The target is a polymerase nucleotidyl transferase domain-containing protein from Cyanophyceae.

Target sequence: MGCSTAIRTIQDLQERRDELLAIFAKHGAHSVRIFGSVARGEATDKSDIDFLIDYDRNCTSAWFPGGLINDLESFLNSKVDITTVRGLSPLIAENVFQEAIEL

Starting binder sequence: SIPDEVAHLKKIFRAIAPVVKEQFPDASPEEQLRIALTRQLHFLFQGANPGASKGVMEAVIEEYEKLSLSEMDKLLAKNNLSVKELRKVHDAVQ

Folding the sequences together gives this model.
Amino acid sequence: MGCSTAIRTIQDLQERRDELLAIFAKHGAHSVRIFGSVARGEATDKSDIDFLIDYDRNCTSAWFPGGLINDLESFLNSKVDITTVRGLSPLIAENVFQEAIEL
Amino acid sequence: SIPDEVAHLKKIFRAIAPVVKEQFPDASPEEQLRIALTRQLHFLFQGANPGASKGVMEAVIEEYEKLSLSEMDKLLAKNNLSVKELRKVHDAVQ
Repeated sequence: MGCSTAIRTIQDLQERRDELLAIFAKHGAHSVRIFGSVARGEATDKSDIDFLIDYDRNCTSAWFPGGLINDLESFLNSKVDITTVRGLSPLIAENVFQEAIEL
Repeated sequence: SIPDEVAHLKKIFRAIAPVVKEQFPDASPEEQLRIALTRQLHFLFQGANPGASKGVMEAVIEEYEKLSLSEMDKLLAKNNLSVKELRKVHDAVQ
């Protein structure tokens, strides 16, 4: 069956790891981790893919993070949510770090 | 669905706003909001125009930086968003 494959698991993302990391690096992002429903093994075909990232402050542009999100959504054919380490709410940070899985 | 798409676009803005605050920490909250709104509009344009060249995208940024909030509101309305709604998202992230 050659139809589109929804992203649901860490393995789905790891199959594309090198290409994904190249997209993140193009935009100055690094230290990429997955959290949320994909990391918990609870994702459906309607789930967003939650990435936790850090980035190089010296690689700033008007395109960031919108350009990164656009490239990721185009490549993965899925909705993507980007959370930066510095932008992570203290209210949820412990839970996010506990479940986060390195790409 | 339209409500799911609007919720997703608000999540995008929630990703933009903290980055703008970090990049422009000395700007007033109102100026940070304006920069964030410009980036949201740019994100929406890129999604609607996936074949646009780098030069076109750069020209669009310059155009959006000149817009009033009322003009931005009109462009946001094409995607069922408003300055009022995004201001609430912006304020909640601060």

All structures and outcomes described here were computed, and none was measured by experiment.

## Design 1: V19→F

V19, on the binder's first helix, rested against target F64 and P65. In silico, the V19→F variant's affinity declined relative to the starting design, which remained the incumbent, or best design so far. The ring kept both neighbours and also reached target I53, Y55, I82 and T84. Touching more residues need not mean fitting better, and phenylalanine may have been too bulky for this largely hydrophobic patch.

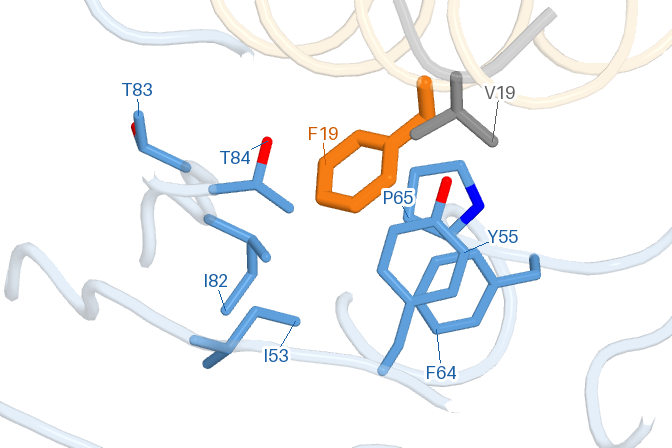
V19→F is shown with the old side chain in gray, the new one in orange, and target residues including Y55, F64, P65 and I82 in blue. The close-ups each come from a single predicted structure, whose polar contacts are dashed; the discussion ignores those that don't recur across predictions.

## Design 2: R39→H and G47→L

On the binder's second helix, R39 lay against target A62 and hydrogen-bonded to the backbone of target F64, while G47 grazed target N70. When R39→H and G47→L were introduced, the predicted complex was far weaker, and both were dropped. The binder could not be placed reliably, leaving no new contacts to interpret. Either swap, or the combination, could have been responsible.

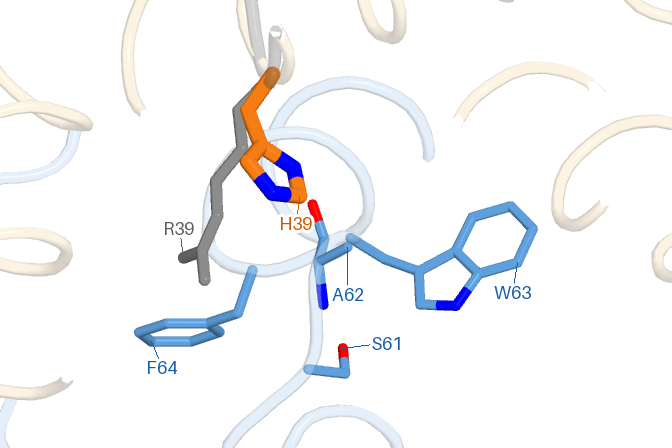
R39→H is overlaid on the earlier design's pose, beside target S61, A62, W63 and F64.

## Design 3: H8→I

Binder H8, in the first helix, hydrogen-bonded to target E73 and leaned on target K79. The H8→I swap severely compromised predicted affinity and was discarded. Isoleucine only brushed K79, and binder F43 and M57 lost their packing against target N70 and W63, respectively. A hydrocarbon side chain cannot replace histidine's hydrogen bond, and the distant losses suggest that H8 helped seat the whole binder.

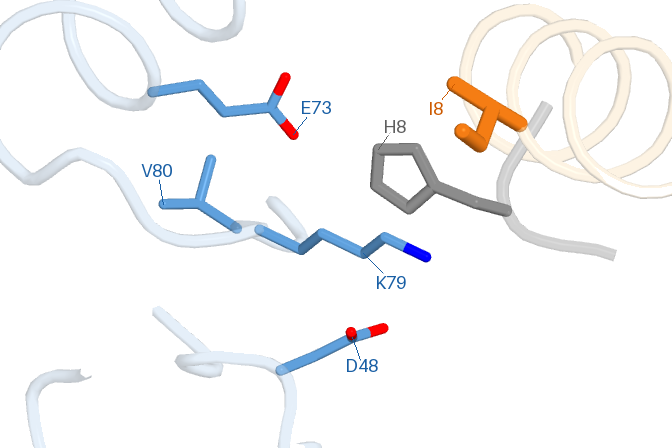
H8→I is shown with target D48, E73, K79 and V80.

## Design 4: G47→R

Binder G47, having no side chain, made only glancing contact with target N70. Once G47→R was introduced, the design became a tighter binder in the model and took over as the incumbent. Arginine also just skimmed N70, so the contacts do not explain the gain. It may have steadied the second helix, since glycine favors helices poorly, or offered a welcome positive charge near target E73.

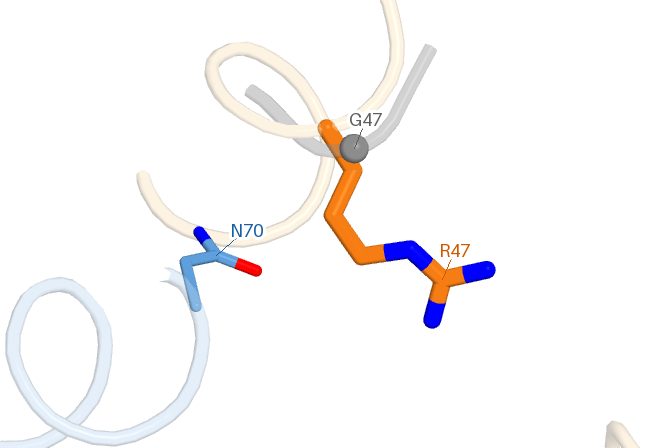
G47→R is shown beside target N70.

## Design 5: I16→N and R47→K

Binder I16, in the first helix, sat against target P65, and binder R47 lay at the edge of target N70. With I16→N and R47→K, the variant was predicted to bind far less strongly than the incumbent, and neither swap was kept. Asparagine still met P65 and lysine formed a salt bridge with target E73, but binder R39 lost its hydrogen bond to the target's F64 backbone. Pressing a polar amide against proline's nonpolar ring was a plausible cost, though the swaps were not tested separately.

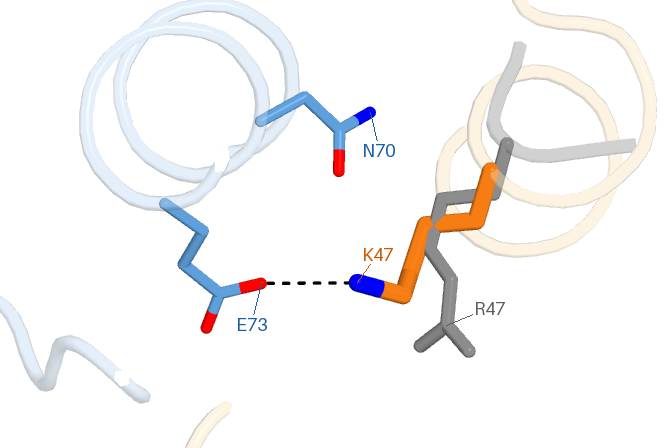
R47→K is shown with target N70 and E73.

## Design 6: E22→K

From the binder's first helix, E22 hydrogen-bonded to target Y55, T84 and the G87 backbone, and formed a salt bridge with target R86. Its own backbone bonded to target R57. In the presence of E22→K, modelled binding appeared greatly diminished, so glutamate stayed. No trustworthy bound arrangement emerged. Lysine probably disrupted the network because its side chain cannot accept hydrogen bonds and would repel R86.

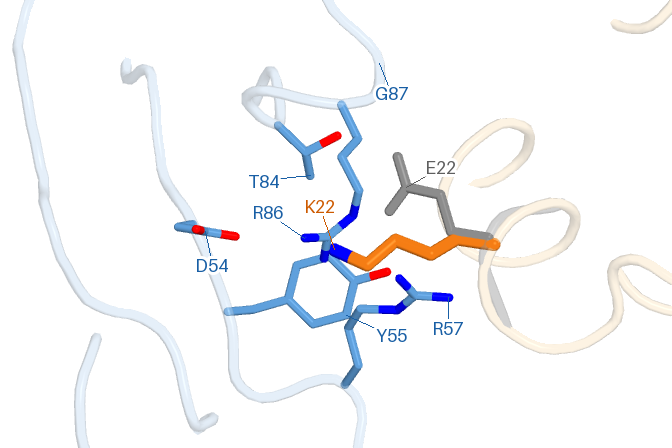
E22→K is overlaid on the earlier design's pose, among target residues including Y55, R57, T84, R86 and G87.

## Design 7: P18→S

P18, within the binder's first helix, scarcely reached target G87. The P18→S variant's computed affinity improved over the incumbent's, and the swap was carried forward alongside R47. Serine made only faint contact with target T84 and G87, so the benefit more likely arose within the binder. Proline lacks the backbone amide hydrogen that a regular helix uses, and replacing it may have relaxed the segment carrying binder V19 and E22.

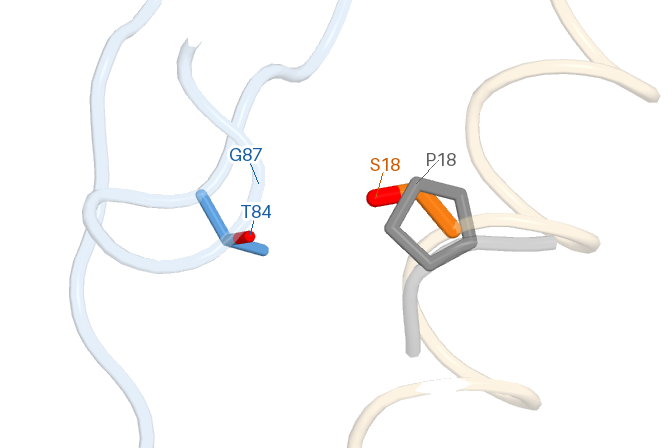
P18→S is shown with target T84 and G87.

## Design 8: K11→R

Binder K11, on the first helix, formed a salt bridge with target D48. When K11→R was introduced, the complex was predicted to be about as tight as before, and lysine was retained. Arginine bridged to target D48, D50 and D81, while binder M57 slipped off target W63. That loss may have offset the new bridges, or the cost of stripping water from charged groups may have left them little net value.

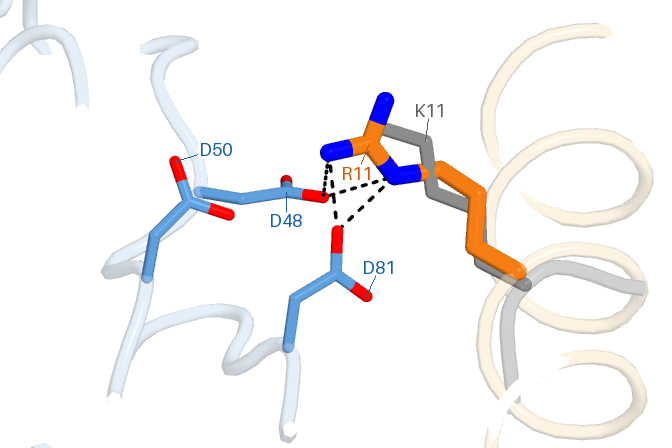
K11→R is shown with target D48, D50 and D81.

## Design 9: I12→V and Q94→N

Binder I12, in the first helix, nestled against target I69, whereas Q94, at the binder's C-terminus, had no lasting contact with the target. Together, I12→V and Q94→N left predicted affinity essentially intact, and the incumbent stood. Valine still reached I69, asparagine found no steady partner, and binder E58 picked up contact with target W63. A slightly smaller branched hydrophobe seemed sufficient at position 12.

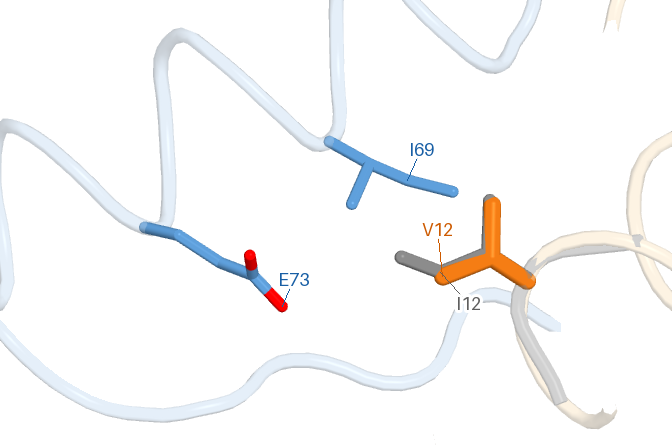
I12→V is shown with target I69 and E73.

## Design 10: F43→L and I61→Y

F43, on the binder's second helix, covered target G66, I69 and N70, with a backbone hydrogen bond to the last. I61, on its third helix, touched target A62. Once F43→L and I61→Y were introduced, the design became a tighter predicted binder and the new incumbent.

Leucine kept the old contacts except I69. Tyrosine lay against target A62 and W63 and hydrogen-bonded to the A62 backbone. Binder R47 and E58 gained packing against target N70 and W63, respectively, while binder R39 lost its packing against A62. Tyrosine's ring and hydroxyl plausibly suited a loop offering both an aromatic side chain and exposed backbone, but neither swap can be credited alone.

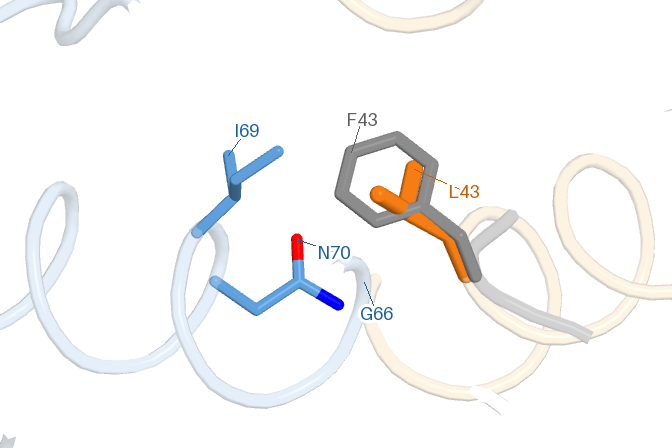
F43→L is shown with target G66, I69 and N70.

## Design 11: R39→I

Binder R39 now hydrogen-bonded to the target backbone at A62 and F64 and lay along target W63. The R39→I variant was computed to bind about as strongly as the incumbent, which kept its place. Isoleucine held only the W63 contact. Binder Q23 gained a hydrogen bond to target T60, binder R14 lost its salt bridge to target D81, and binder M57 left W63. Arginine's hydrogen bonds thus seemed dispensable here, perhaps because nonpolar packing compensated.

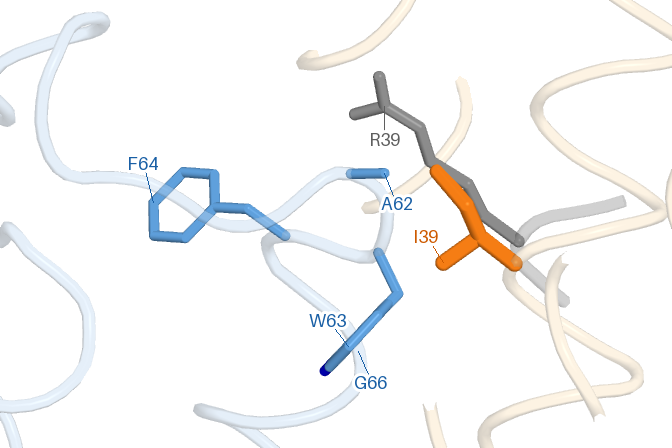
R39→I is shown with target A62, W63, F64 and G66.

## Design 12: R39→M and R47→H

Binder R39 held the target loop from A62 to F64, and binder R47 by now rested on target N70 and formed a salt bridge with target E73. With R39→M and R47→H present, predicted binding appeared sharply diminished, and both arginines stayed. Methionine merely skimmed A62 and F64, and histidine hardly reached N70. Binder H8 and Q23 lost packing against target E73 and R57, respectively, and binder L43 lost its backbone bond to N70. Loosening both sites at once may have unseated the binder, though each swap's share is unknown.

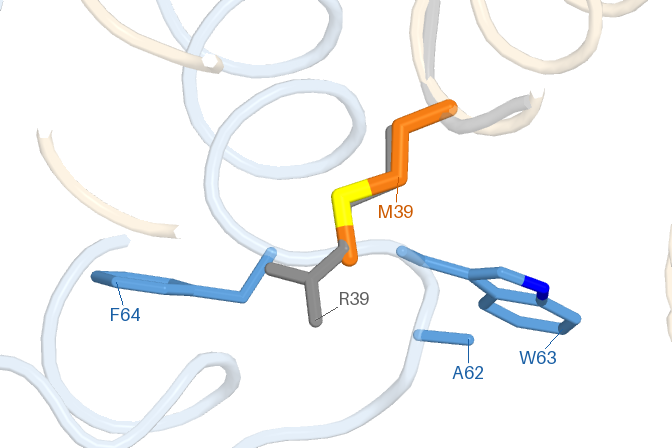
R39→M is shown with target A62, W63 and F64.

## Design 13: S18→N

Binder S18 made only slight contact with target G87. In silico, the S18→N variant's affinity was on par with the incumbent's, and serine remained. Asparagine had no consistent target partner, and the salt bridge from binder R14 to target D81 disappeared. The result fits the idea that the earlier gain here came from removing proline more than from any contact made by serine.

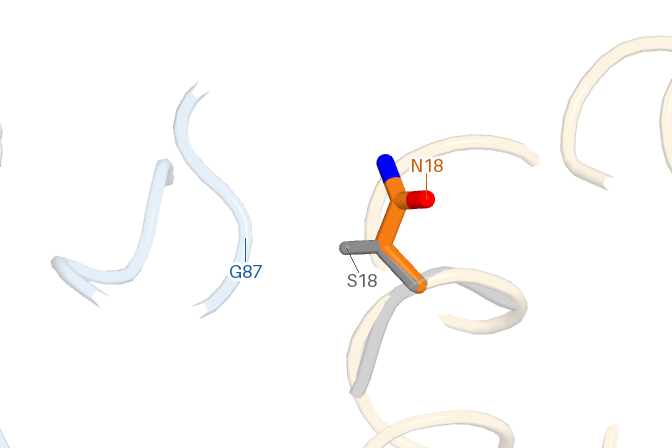
S18→N is shown beside target G87.

## Design 14: D4→E

D4, near the start of the binder's first helix, grazed target K79. When D4→E was introduced, the modelled complex was no different in strength to any clear degree, and the swap was not adopted. Glutamate brushed target K46 and K79, while binder R14 again lost its bridge to target D81. Lengthening an acid at the rim probably mattered little because it engaged neither lysine firmly.

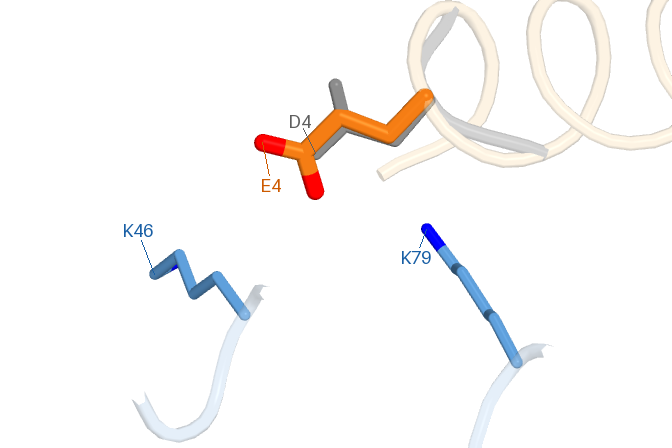
D4→E is shown with target K46 and K79.

## Design 15: R39→K and H42→M

R39 and H42, a turn apart on the binder's second helix, both touched target W63, and R39 also bonded to the flanking backbone. The R39→K and H42→M swaps spared predicted affinity but did not displace the incumbent. Lysine reproduced arginine's contacts, and methionine stayed on W63. Binder K11 gained a salt bridge to target D81, while binder Q46 lost packing against target N70 and binder Y61 lost its bond to the target's A62 backbone. Keeping the tryptophan covered may have mattered more than which side chains covered it.

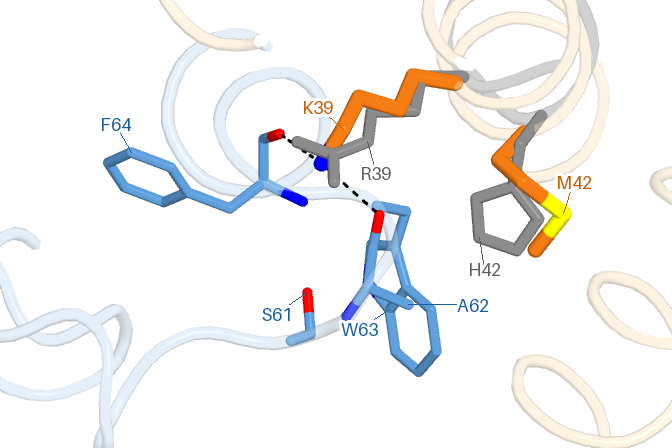
R39→K and H42→M are shown with target S61, A62, W63 and F64.

## Design 16: F24→Y

F24, in the loop after the binder's first helix, lightly touched target R57. Once F24→Y was introduced, the design was predicted to be neither a tighter nor a weaker binder, and phenylalanine stayed. Tyrosine made the same marginal contact, so its added hydroxyl apparently found nothing useful to engage.

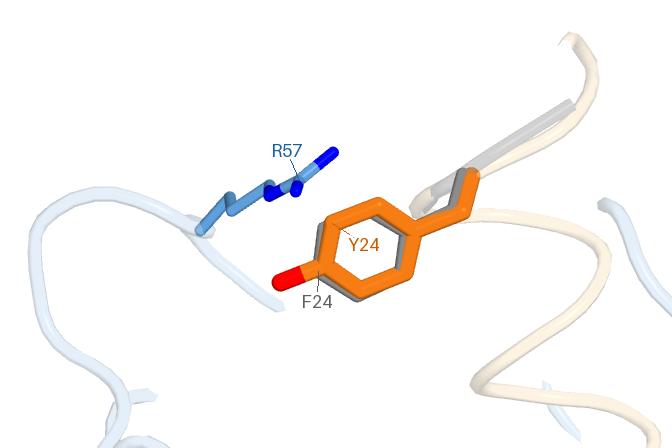
F24→Y is shown beside target R57.

## Design 17: R47→Y

Binder R47 lay against target N70 and paired with target E73. The R47→Y variant was expected to bind about as strongly as the incumbent, so arginine was kept. Tyrosine hydrogen-bonded to E73, although binder H8 lost its packing there and binder L43 lost its contacts with N70. A neutral hydrogen-bond donor seemed able to stand in for the charge.

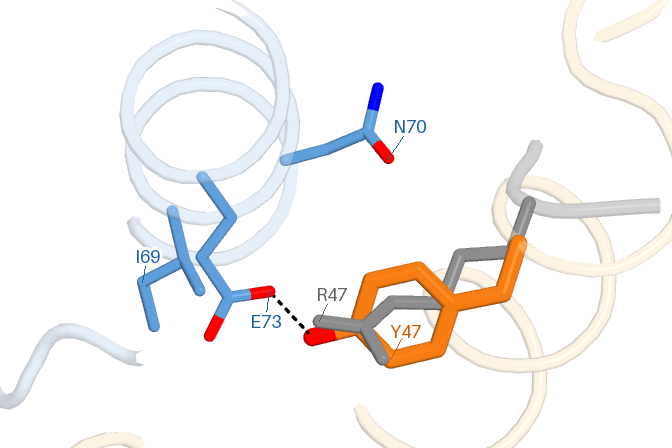
R47→Y is shown with target I69, N70 and E73.

## The best design and what the target favors

Design 10 was the best overall. It carried P18→S, F43→L, G47→R and I61→Y, and was predicted to bind far better than the start, with a confidently modelled interface.

Final binder sequence: SIPDEVAHLKKIFRAIASVVKEQFPDASPEEQLRIALTRQLHLLFQRANPGASKGVMEAVYEEYEKLSLSEMDKLLAKNNLSVKELRKVHDAVQ

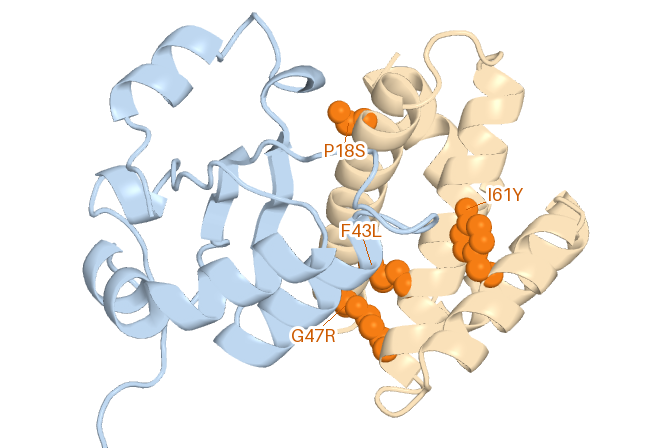
The whole final complex is shown with the target in pale blue, the binder in pale orange, and the side chains that differ from the start as orange spheres.

On the binder's first helix, the predictions favor a compact hydrophobic strip between polar anchors. I12, I16 and V19 form the strip against target I69, P65 and F64, with valine also accepted at 12. At one end, H8 hydrogen-bonds to target E73, and lysine or arginine at 11 pairs with target D48. At the other, glutamate at 22 engages target Y55, T84, R86 and G87.

On the second and third helices, the predictions favor side chains long or bulky enough to cover target W63 from binder positions 39, 42 and 61. Arginine, lysine and isoleucine all served at 39, and tyrosine at 61 was favored in combination with leucine at 43. Binder position 47 suits a long hydrogen-bond donor, such as arginine or tyrosine, near target N70 and E73.

The predictions disfavor proline at binder position 18, glycine at 47, a bulky ring at 19, an aliphatic residue at 8 and charge reversal at 22. Asparagine at 16 and simultaneous changes at 39 and 47 also call for caution, although that evidence comes only from paired swaps.